Side-chain changes in a minibinder against a Shewanella SnoaL-like domain protein

The target is a SnoaL-like domain protein from Shewanella. Its sequence, which may cover just one domain, is: MHSSTNTVSELPEPMNFDTPVQAQIVDDFINMYQQLNKNTLHLLNQVYSENIVFQDPLHKVEGLADLTQYFANMYANVEAINFDIQQVSASASQASVFWIMTYQHSKLNHGQPINVEGMSHLQFTDKIYSHRDYFDLGQMLYEPIPLLGKLIRMVKSRASS

The site spans helices near the target's C-terminus and neighbouring strands and loops, with a mixture of nonpolar, polar and charged side chains.

The binder is a 67-residue minibinder with two helices, and it starts as: SLTPAIRAHVQSLLADVRFLLRQLEEMKAEVEAGEAPEGGLTMAEIEALKSDLSEMRDWLEEQLANN

Folding the sequences together gives this model.
Amino acid sequence: MHSSTNTVSELPEPMNFDTPVQAQIVDDFINMYQQLNKNTLHLLNQVYSENIVFQDPLHKVEGLADLTQYFANMYANVEAINFDIQQVSASASQASVFWIMTYQHSKLNHGQPINVEGMSHLQFTDKIYSHRDYFDLGQMLYEPIPLLGKLIRMVKSRASS
Amino acid sequence: SLTPAIRAHVQSLLADVRFLLRQLEEMKAEVEAGEAPEGGLTMAEIEALKSDLSEMRDWLEEQLANN
Repeated sequence: MHSSTNTVSELPEPMNFDTPVQAQIVDDFINMYQQLNKNTLHLLNQVYSENIVFQDPLHKVEGLADLTQYFANMYANVEAINFDIQQVSASASQASVFWIMTYQHSKLNHGQPINVEGMSHLQFTDKIYSHRDYFDLGQMLYEPIPLLGKLIRMVKSRASS
Repeated sequence: SLTPAIRAHVQSLLADVRFLLRQLEEMKAEVEAGEAPEGGLTMAEIEALKSDLSEMRDWLEEQLANN
């Protein structure tokens, strides 16, 4: 006899995000992400701990001062950026925030908008002490190139002849 | 600064981009010589791809140089 007839209900349900402390820090993070520019870097202090560990596919950054500088440098090279939040899954001590980022960088895609799907994994108490962004760096660079598929097919054809 | 794993990934992407750029130079030479196959890339398509991949190459090189 099967001891379980339904395995889906065995998985933890995402927490309903209704506790004041957890809801506020995740909401504060989302508000910060959607308001990022060179004039809003002070919001990092309200969201991140002094000992924040931040990582994305390019860099690992430790400490709030270094993180603030990292974000400042990012804005020097980005003409526009917007995050569209798709889904949030959270518990008492962590959250996963799924987003679509649209940005313009003068040295990529001839300055035209680039869309990147990604996720931020956050660990927190009253502030965020660990933040890791997940997105595919190769996909970010290759997705904007029209005709890349045709080029790949031509290269494969040439290699086989 | 880049971690060793991230640096290796960037270097792998850069190698791929450089290889594709070399292939485009060969295709360009074939088009210029009248030797391009039917259904291949046109000169306009080759130049557009070279422009896009050169931007990517330059950006990847910049990432490696800045750490």

All structures and binding changes here are computational predictions, not observations. Each candidate is compared with its parent, the best design so far. The first parent is the starting design, which cannot be placed reliably on the target.

1. Problem: How would Phe19Leu, in helix 1, change the binder's engagement with the target? Solution: Predicted engagement is about the same, so the parent stays. Leu19 makes no consistent contact with the target, and the parent's placement is too uncertain to show what the aromatic ring does.

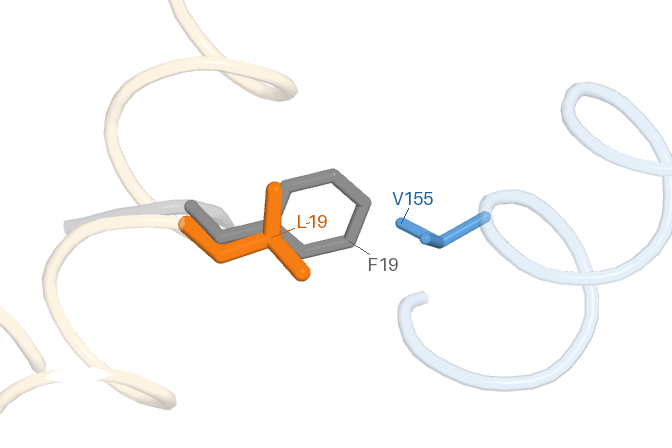
Phe19Leu near target Val155, with the old side chain in gray, the new one in orange and target residues in blue. Here and below, any dashes link polar atoms that lie close in one sampled model; the text goes by what most predictions agree on, which may be fewer bonds.

2. Problem: Does Leu24Phe+Glu45Ile hurt or help binding? Solution: It hurts predicted binding and is dropped. Helix 1 gains a ring, and helix 2 trades a charge for a branched hydrocarbon. Neither design docks convincingly, so contacts cannot assign the blame.

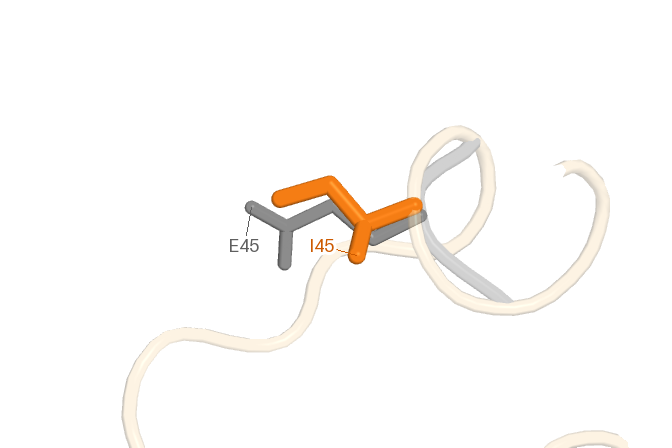
Glu45Ile, with the old binder laid onto the new pose and no target residue close enough to draw.

3. Problem: Is the Leu41Asp variant predicted to bind more strongly? Solution: No, it appears to bind more weakly, and the parent stays. A carboxylate replaces a nonpolar group in the binder's connecting loop. That might remove useful hydrophobic surface, but there is no dependable pose to check.

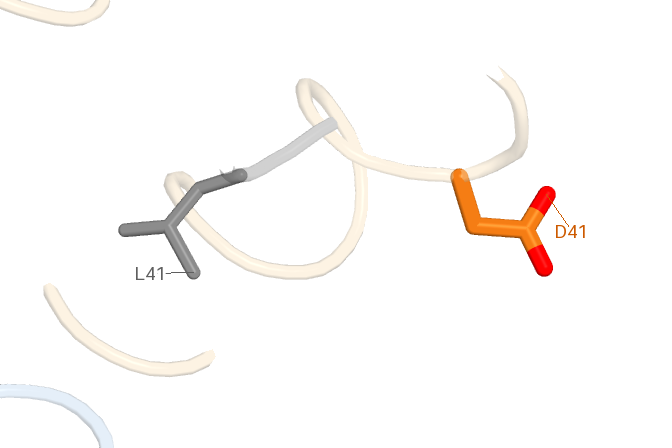
Leu41Asp, with the old binder superimposed on the new pose and no target residue within drawing range.

4. Problem: True or false: the Asp16Leu+Leu49Val variant binds less tightly than the parent. Solution: True, it is predicted to bind less tightly and is set aside. Helix 1 loses a charge while a helix 2 side chain shortens. With both changes made together and placement uncertain, the cause stays open.

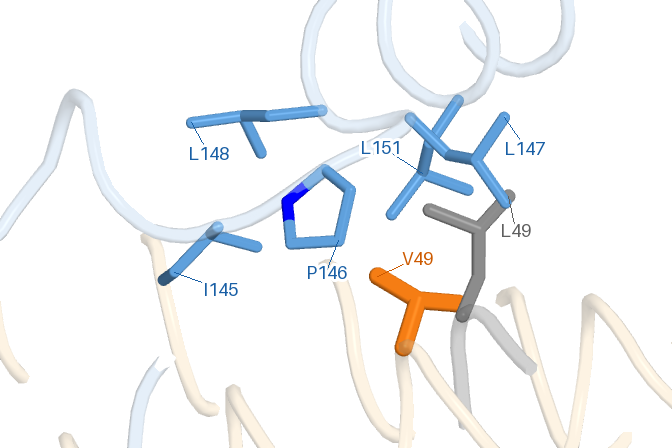
Leu49Val beside target Ile145, Pro146, Leu147, Leu148 and Leu151.

5. Problem: Would Leu24Tyr hurt the binder's grip on the target? Solution: Yes, it is expected to weaken binding, so Leu24 stays. Tyrosine brings a rigid ring and a hydroxyl to helix 1, but neither design yields trustworthy contacts to explain the loss.

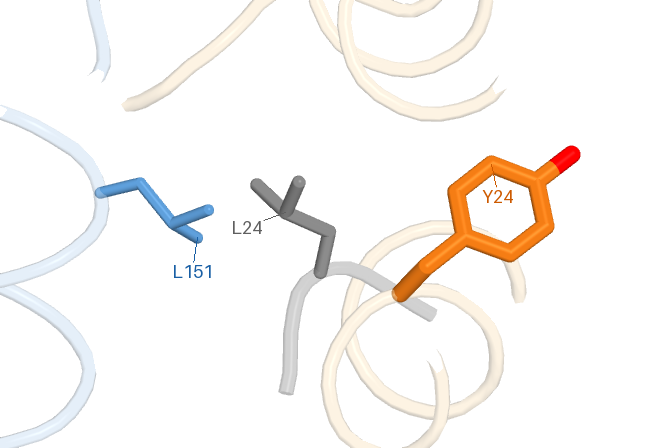
Leu24Tyr near target Leu151.

6. Problem: How would Leu24Phe alone change engagement? Solution: It weakens predicted engagement and is not kept. The pose remains unresolved. Since phenylalanine and tyrosine both lose ground, the ring's bulk or shape is a likelier cause than the hydroxyl.

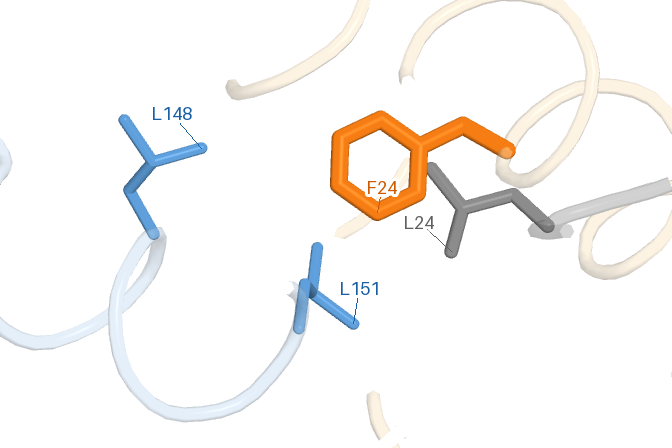
Leu24Phe near target Leu148 and Leu151.

7. Problem: Does Glu26Trp hurt or help binding? Solution: Neither, by prediction, and the parent stays. A large aromatic group replaces an acid on helix 1, yet the binder still finds no settled position from which to read contacts.

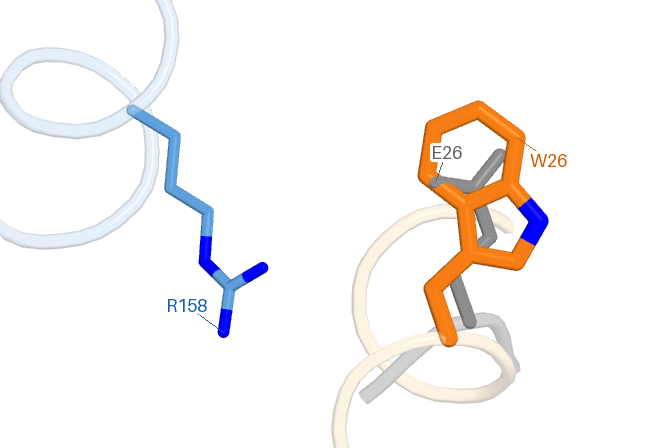
Glu26Trp near target Arg158.

8. Problem: Is the Leu2Met variant predicted to bind more strongly? Solution: Yes, it appears to, and it becomes the parent. The binder can now be placed, with Met2 in its N-terminal loop just grazing target Leu58 and His59. Flexible methionine may suit this edge of the site, though such light contact hardly explains the gain.

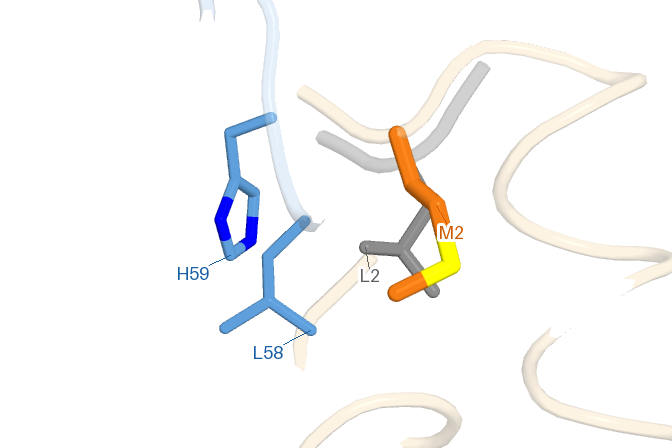
Leu2Met beside target Leu58 and His59.

9. Problem: True or false: the Ile6Gln variant binds less tightly than the parent. Solution: False; it is predicted to bind more tightly and is carried forward. On helix 1, Ile6 rests against target Pro57 and Leu58. Gln6 keeps that packing, extends it to target His59, and hydrogen-bonds to the backbone of target Asp56 and His59. The amide probably helps by satisfying polar groups that isoleucine cannot. Binder Met2, Thr3 and Glu55 also settle against target Leu58, Lys60 and His110, respectively.

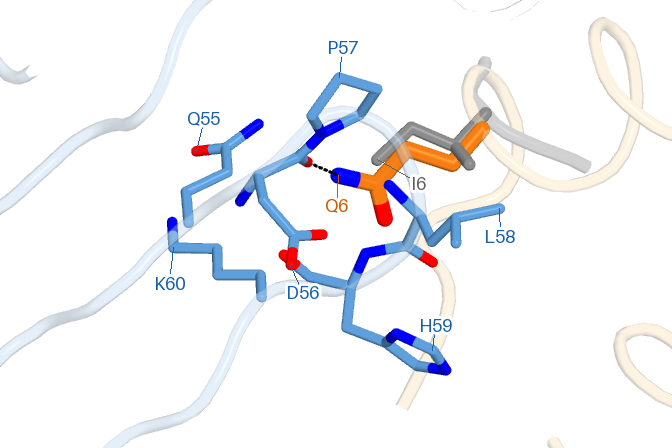
Ile6Gln with the target stretch from Gln55 to Lys60.

10. Problem: Would Leu13Met hurt the binder's grip? Solution: No, predicted binding holds steady, and the parent stays. Both helix 1 side chains lie against target Leu137 and Tyr142, and methionine exchanges target Gly138 for Leu141. Binder Gln6 loses its hydrogen bond to the target His59 backbone. One nonpolar chain seems to serve about as well as the other.

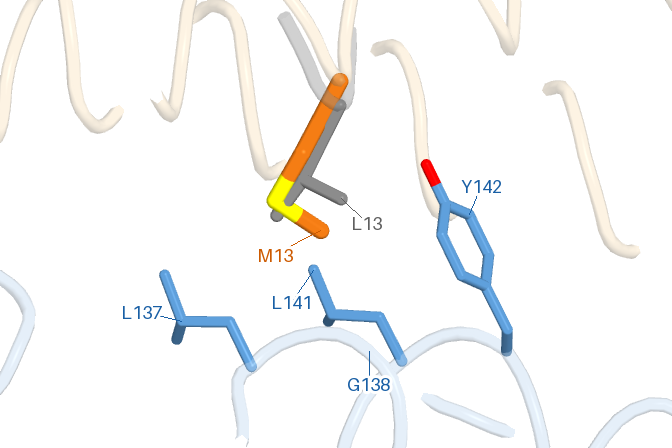
Leu13Met among target Leu137, Gly138, Leu141 and Tyr142.

11. Problem: How would Leu60Phe, in helix 2, change engagement? Solution: It weakens computed engagement, so Leu60 stays. Either residue meets target Leu141, so the ring finds no new partner. Binder Gln6 loses its bond to the target His59 backbone, but candidate 10 tolerates the same loss. A poorer fit for the ring is plausible, though the contacts do not establish it.

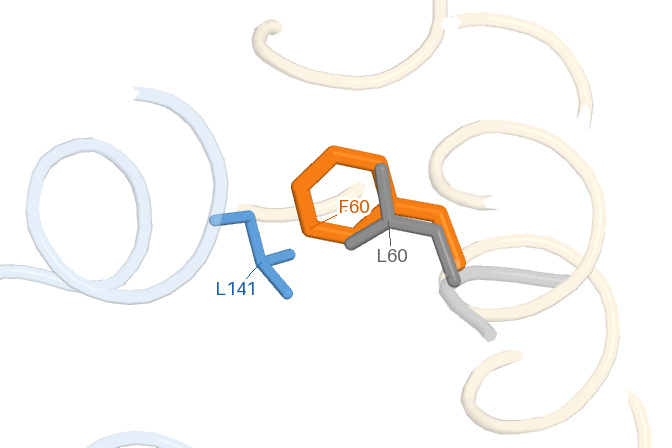
Leu60Phe beside target Leu141.

12. Problem: Does Trp59Met hurt or help binding? Solution: It hurts predicted binding badly and is dropped. From helix 2, Trp59 spans target Leu58, Leu108, Leu137, Met140 and Leu141, whereas methionine reaches only Leu141. Binder Met2 and Gln6 also lose their packing against target Leu58, and Gln6 its bond to the target His59 backbone. The broad indole apparently fills a hydrophobic hollow that a slender chain cannot.

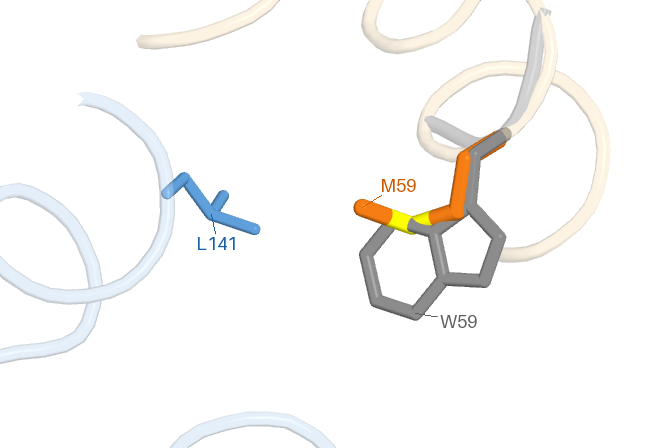
Trp59Met near target Leu141, with the old binder laid onto the new pose.

13. Problem: Is the Glu30Arg+Leu49Phe variant predicted to bind more strongly? Solution: No, it appears to bind far more weakly, and the parent stays. On helix 1, Glu30 forms a salt bridge with target Arg158, while Arg30 puts a like charge beside it. On helix 2, Phe49 keeps leucine's partners, target Leu147 and Leu151, and adds Ile145 and Leu148. Binder Gln23 and Glu38 pick up target Arg158, but binder Leu20 and Met27 leave target Leu151, and binder Glu45 leaves target Leu147. Repulsion and crowding could both contribute, and neither change is tested alone.

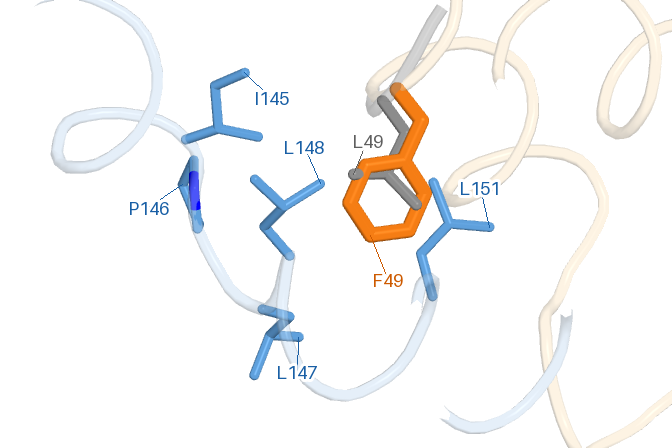
Leu49Phe among target Ile145, Pro146, Leu147, Leu148 and Leu151.

14. Problem: True or false: the Leu20Val variant binds less tightly than the parent. Solution: True, predicted binding is much weaker, so Leu20 stays. Both helix 1 residues touch target Leu151, and binder Gln23 even gains a hydrogen bond to target Arg158, so the contacts leave the drop unexplained. Valine's shorter reach and lower helix propensity are possible causes.

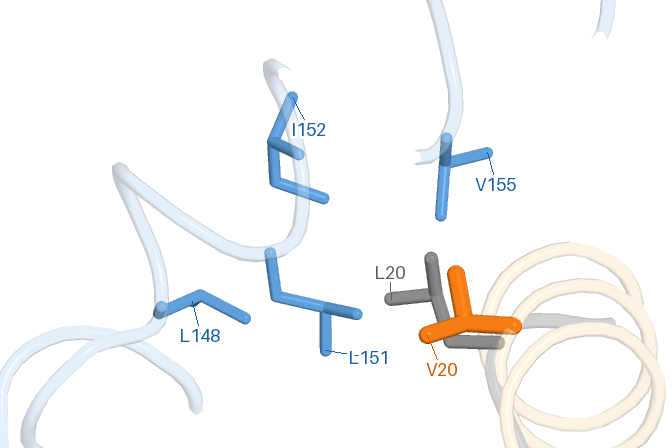
Leu20Val near target Leu148, Leu151, Ile152 and Val155.

15. Problem: Would Val17Ala+Met56Val hurt the binder's grip? Solution: No, it greatly improves the predicted grip and becomes the parent. On helix 1, Ala17 retains valine's contact with target Tyr142, and the binder backbone at Leu13 and Ala17 now hydrogen-bonds to that tyrosine. On helix 2, Val56 keeps methionine's contacts with target Leu141 and Tyr142 but gives up Ile145. Binder Leu53 gains target Tyr142, and binder Trp59 gains target His105. Salt bridges from binder Glu45 and Glu62 to target Lys150 and Lys107, respectively, disappear. Smaller side chains may let the tyrosine nestle closer, but credit belongs to the pair.

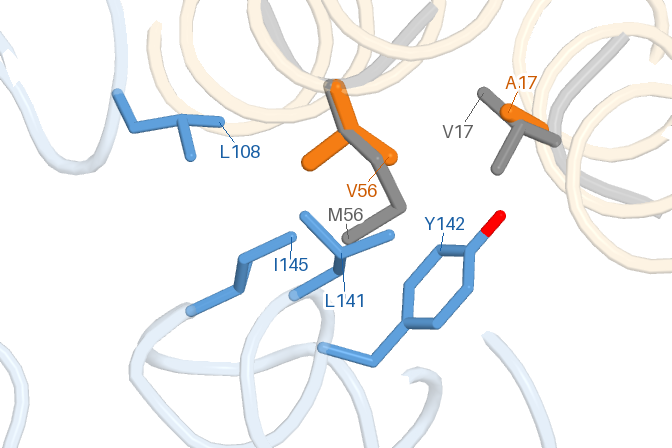
Val17Ala+Met56Val with target Leu108, Leu141, Tyr142 and Ile145.

16. Problem: How would Leu24Phe change engagement in this parent? Solution: It weakens modelled engagement and is dropped. Leucine and phenylalanine both lean on target Leu151, so the contacts show no clear cause. Together with candidates 5 and 6, this suggests that a flat ring fits this helix 1 position less well than leucine.

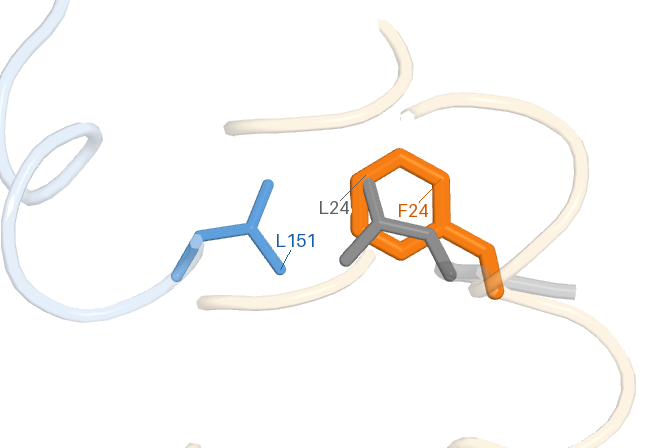
Leu24Phe beside target Leu151.

17. Problem: Does Leu41Trp hurt or help binding? Solution: Neither; predicted binding is similar, and the parent stays. Leu41 lies against target Lys150 and Met154, while tryptophan covers target Leu147, Lys150 and Leu151. Binder Met27 loses its packing against target Arg158. Given candidate 3, this loop position seems to accept nonpolar bulk more readily than a short acid.

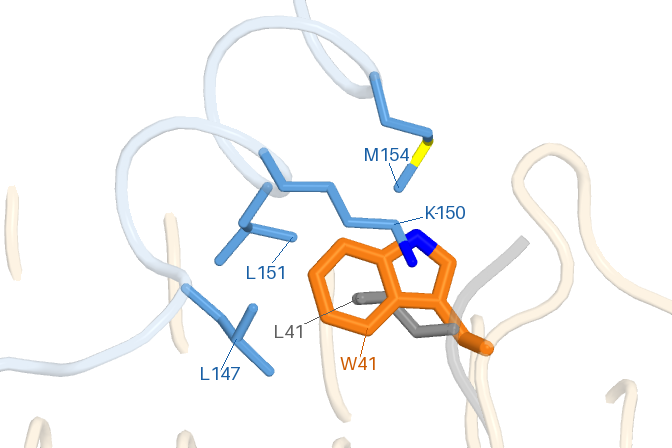
Leu41Trp near target Leu147, Lys150, Leu151 and Met154.

18. Problem: Is the Met27Gln variant predicted to bind more strongly? Solution: No, it appears comparable and is not kept. On helix 1, Met27 sits against target Leu151, Met154 and Arg158, which glutamine only brushes. Binder Glu45 regains its salt bridge with target Lys150. That may compensate, or the methionine's packing may matter little.

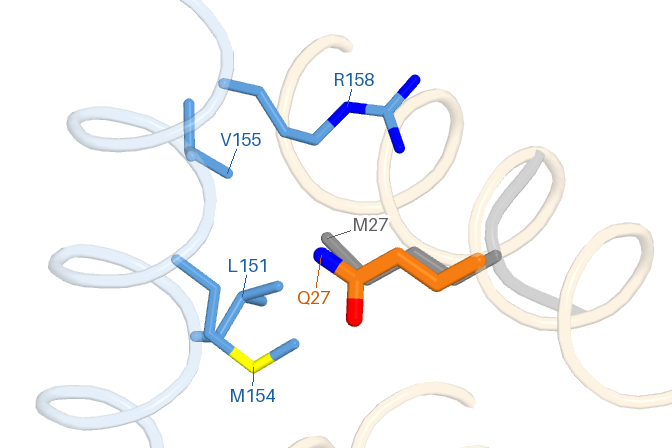
Met27Gln near target Leu151, Met154, Val155 and Arg158.

19. Problem: True or false: the Asp52Asn variant binds less tightly than the parent. Solution: False; predicted binding is roughly equal, and the parent stays. Both helix 2 residues hydrogen-bond to target His110 and touch target Ile145. Asparagine also rests against that histidine, while binder Leu13 and Trp59 lose target Gly138 and Leu137, respectively. The negative charge seems dispensable when the hydrogen bond survives.

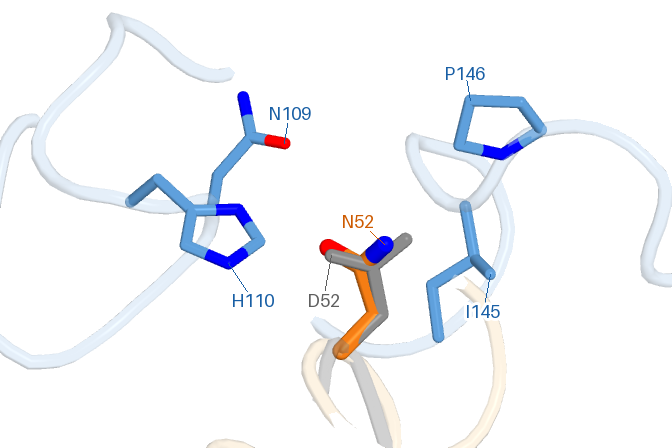
Asp52Asn with target Asn109, His110, Ile145 and Pro146.

The best design in the series is candidate 15, which carries Leu2Met+Ile6Gln+Val17Ala+Met56Val and is predicted to bind far better than the start. Its sequence is: SMTPAQRAHVQSLLADARFLLRQLEEMKAEVEAGEAPEGGLTMAEIEALKSDLSEVRDWLEEQLANN

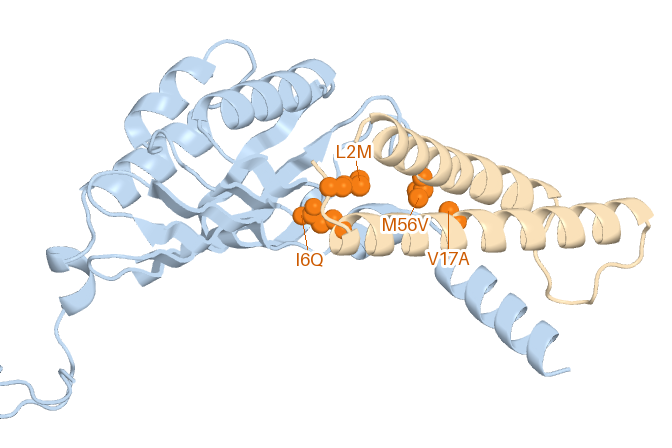
The whole final complex, with the target in pale blue, the binder in pale orange and side chains that differ from the start as orange spheres.

What does this target want from a binder? The predictions favor a closely fitted hydrophobic centre. Binder Trp59 supplies a broad ring for the patch around target Leu58, Leu108 and Leu141. The small binder pair Ala17 and Val56 accommodates target Tyr142, which hydrogen-bonds to the binder backbone. Leucine is preferred over the alternatives tried at binder positions 20 and 24, facing target Leu151, and at position 60, facing target Leu141.

Around that centre, the predictions favor methionine at binder position 2 and glutamine at 6, whose amide reaches the target backbone. Binder Glu26 and Glu30 pair with target Arg158, although Glu26 is replaceable in the starting design. There is latitude at binder position 13 (leucine or methionine), 27 (methionine or glutamine), 41 (leucine or tryptophan) and 52 (aspartate or asparagine).

In the binder, the predictions argue against methionine at 59, valine at 20, aromatic rings at 24, phenylalanine at 60, aspartate at 41, and arginine at 30 combined with phenylalanine at 49.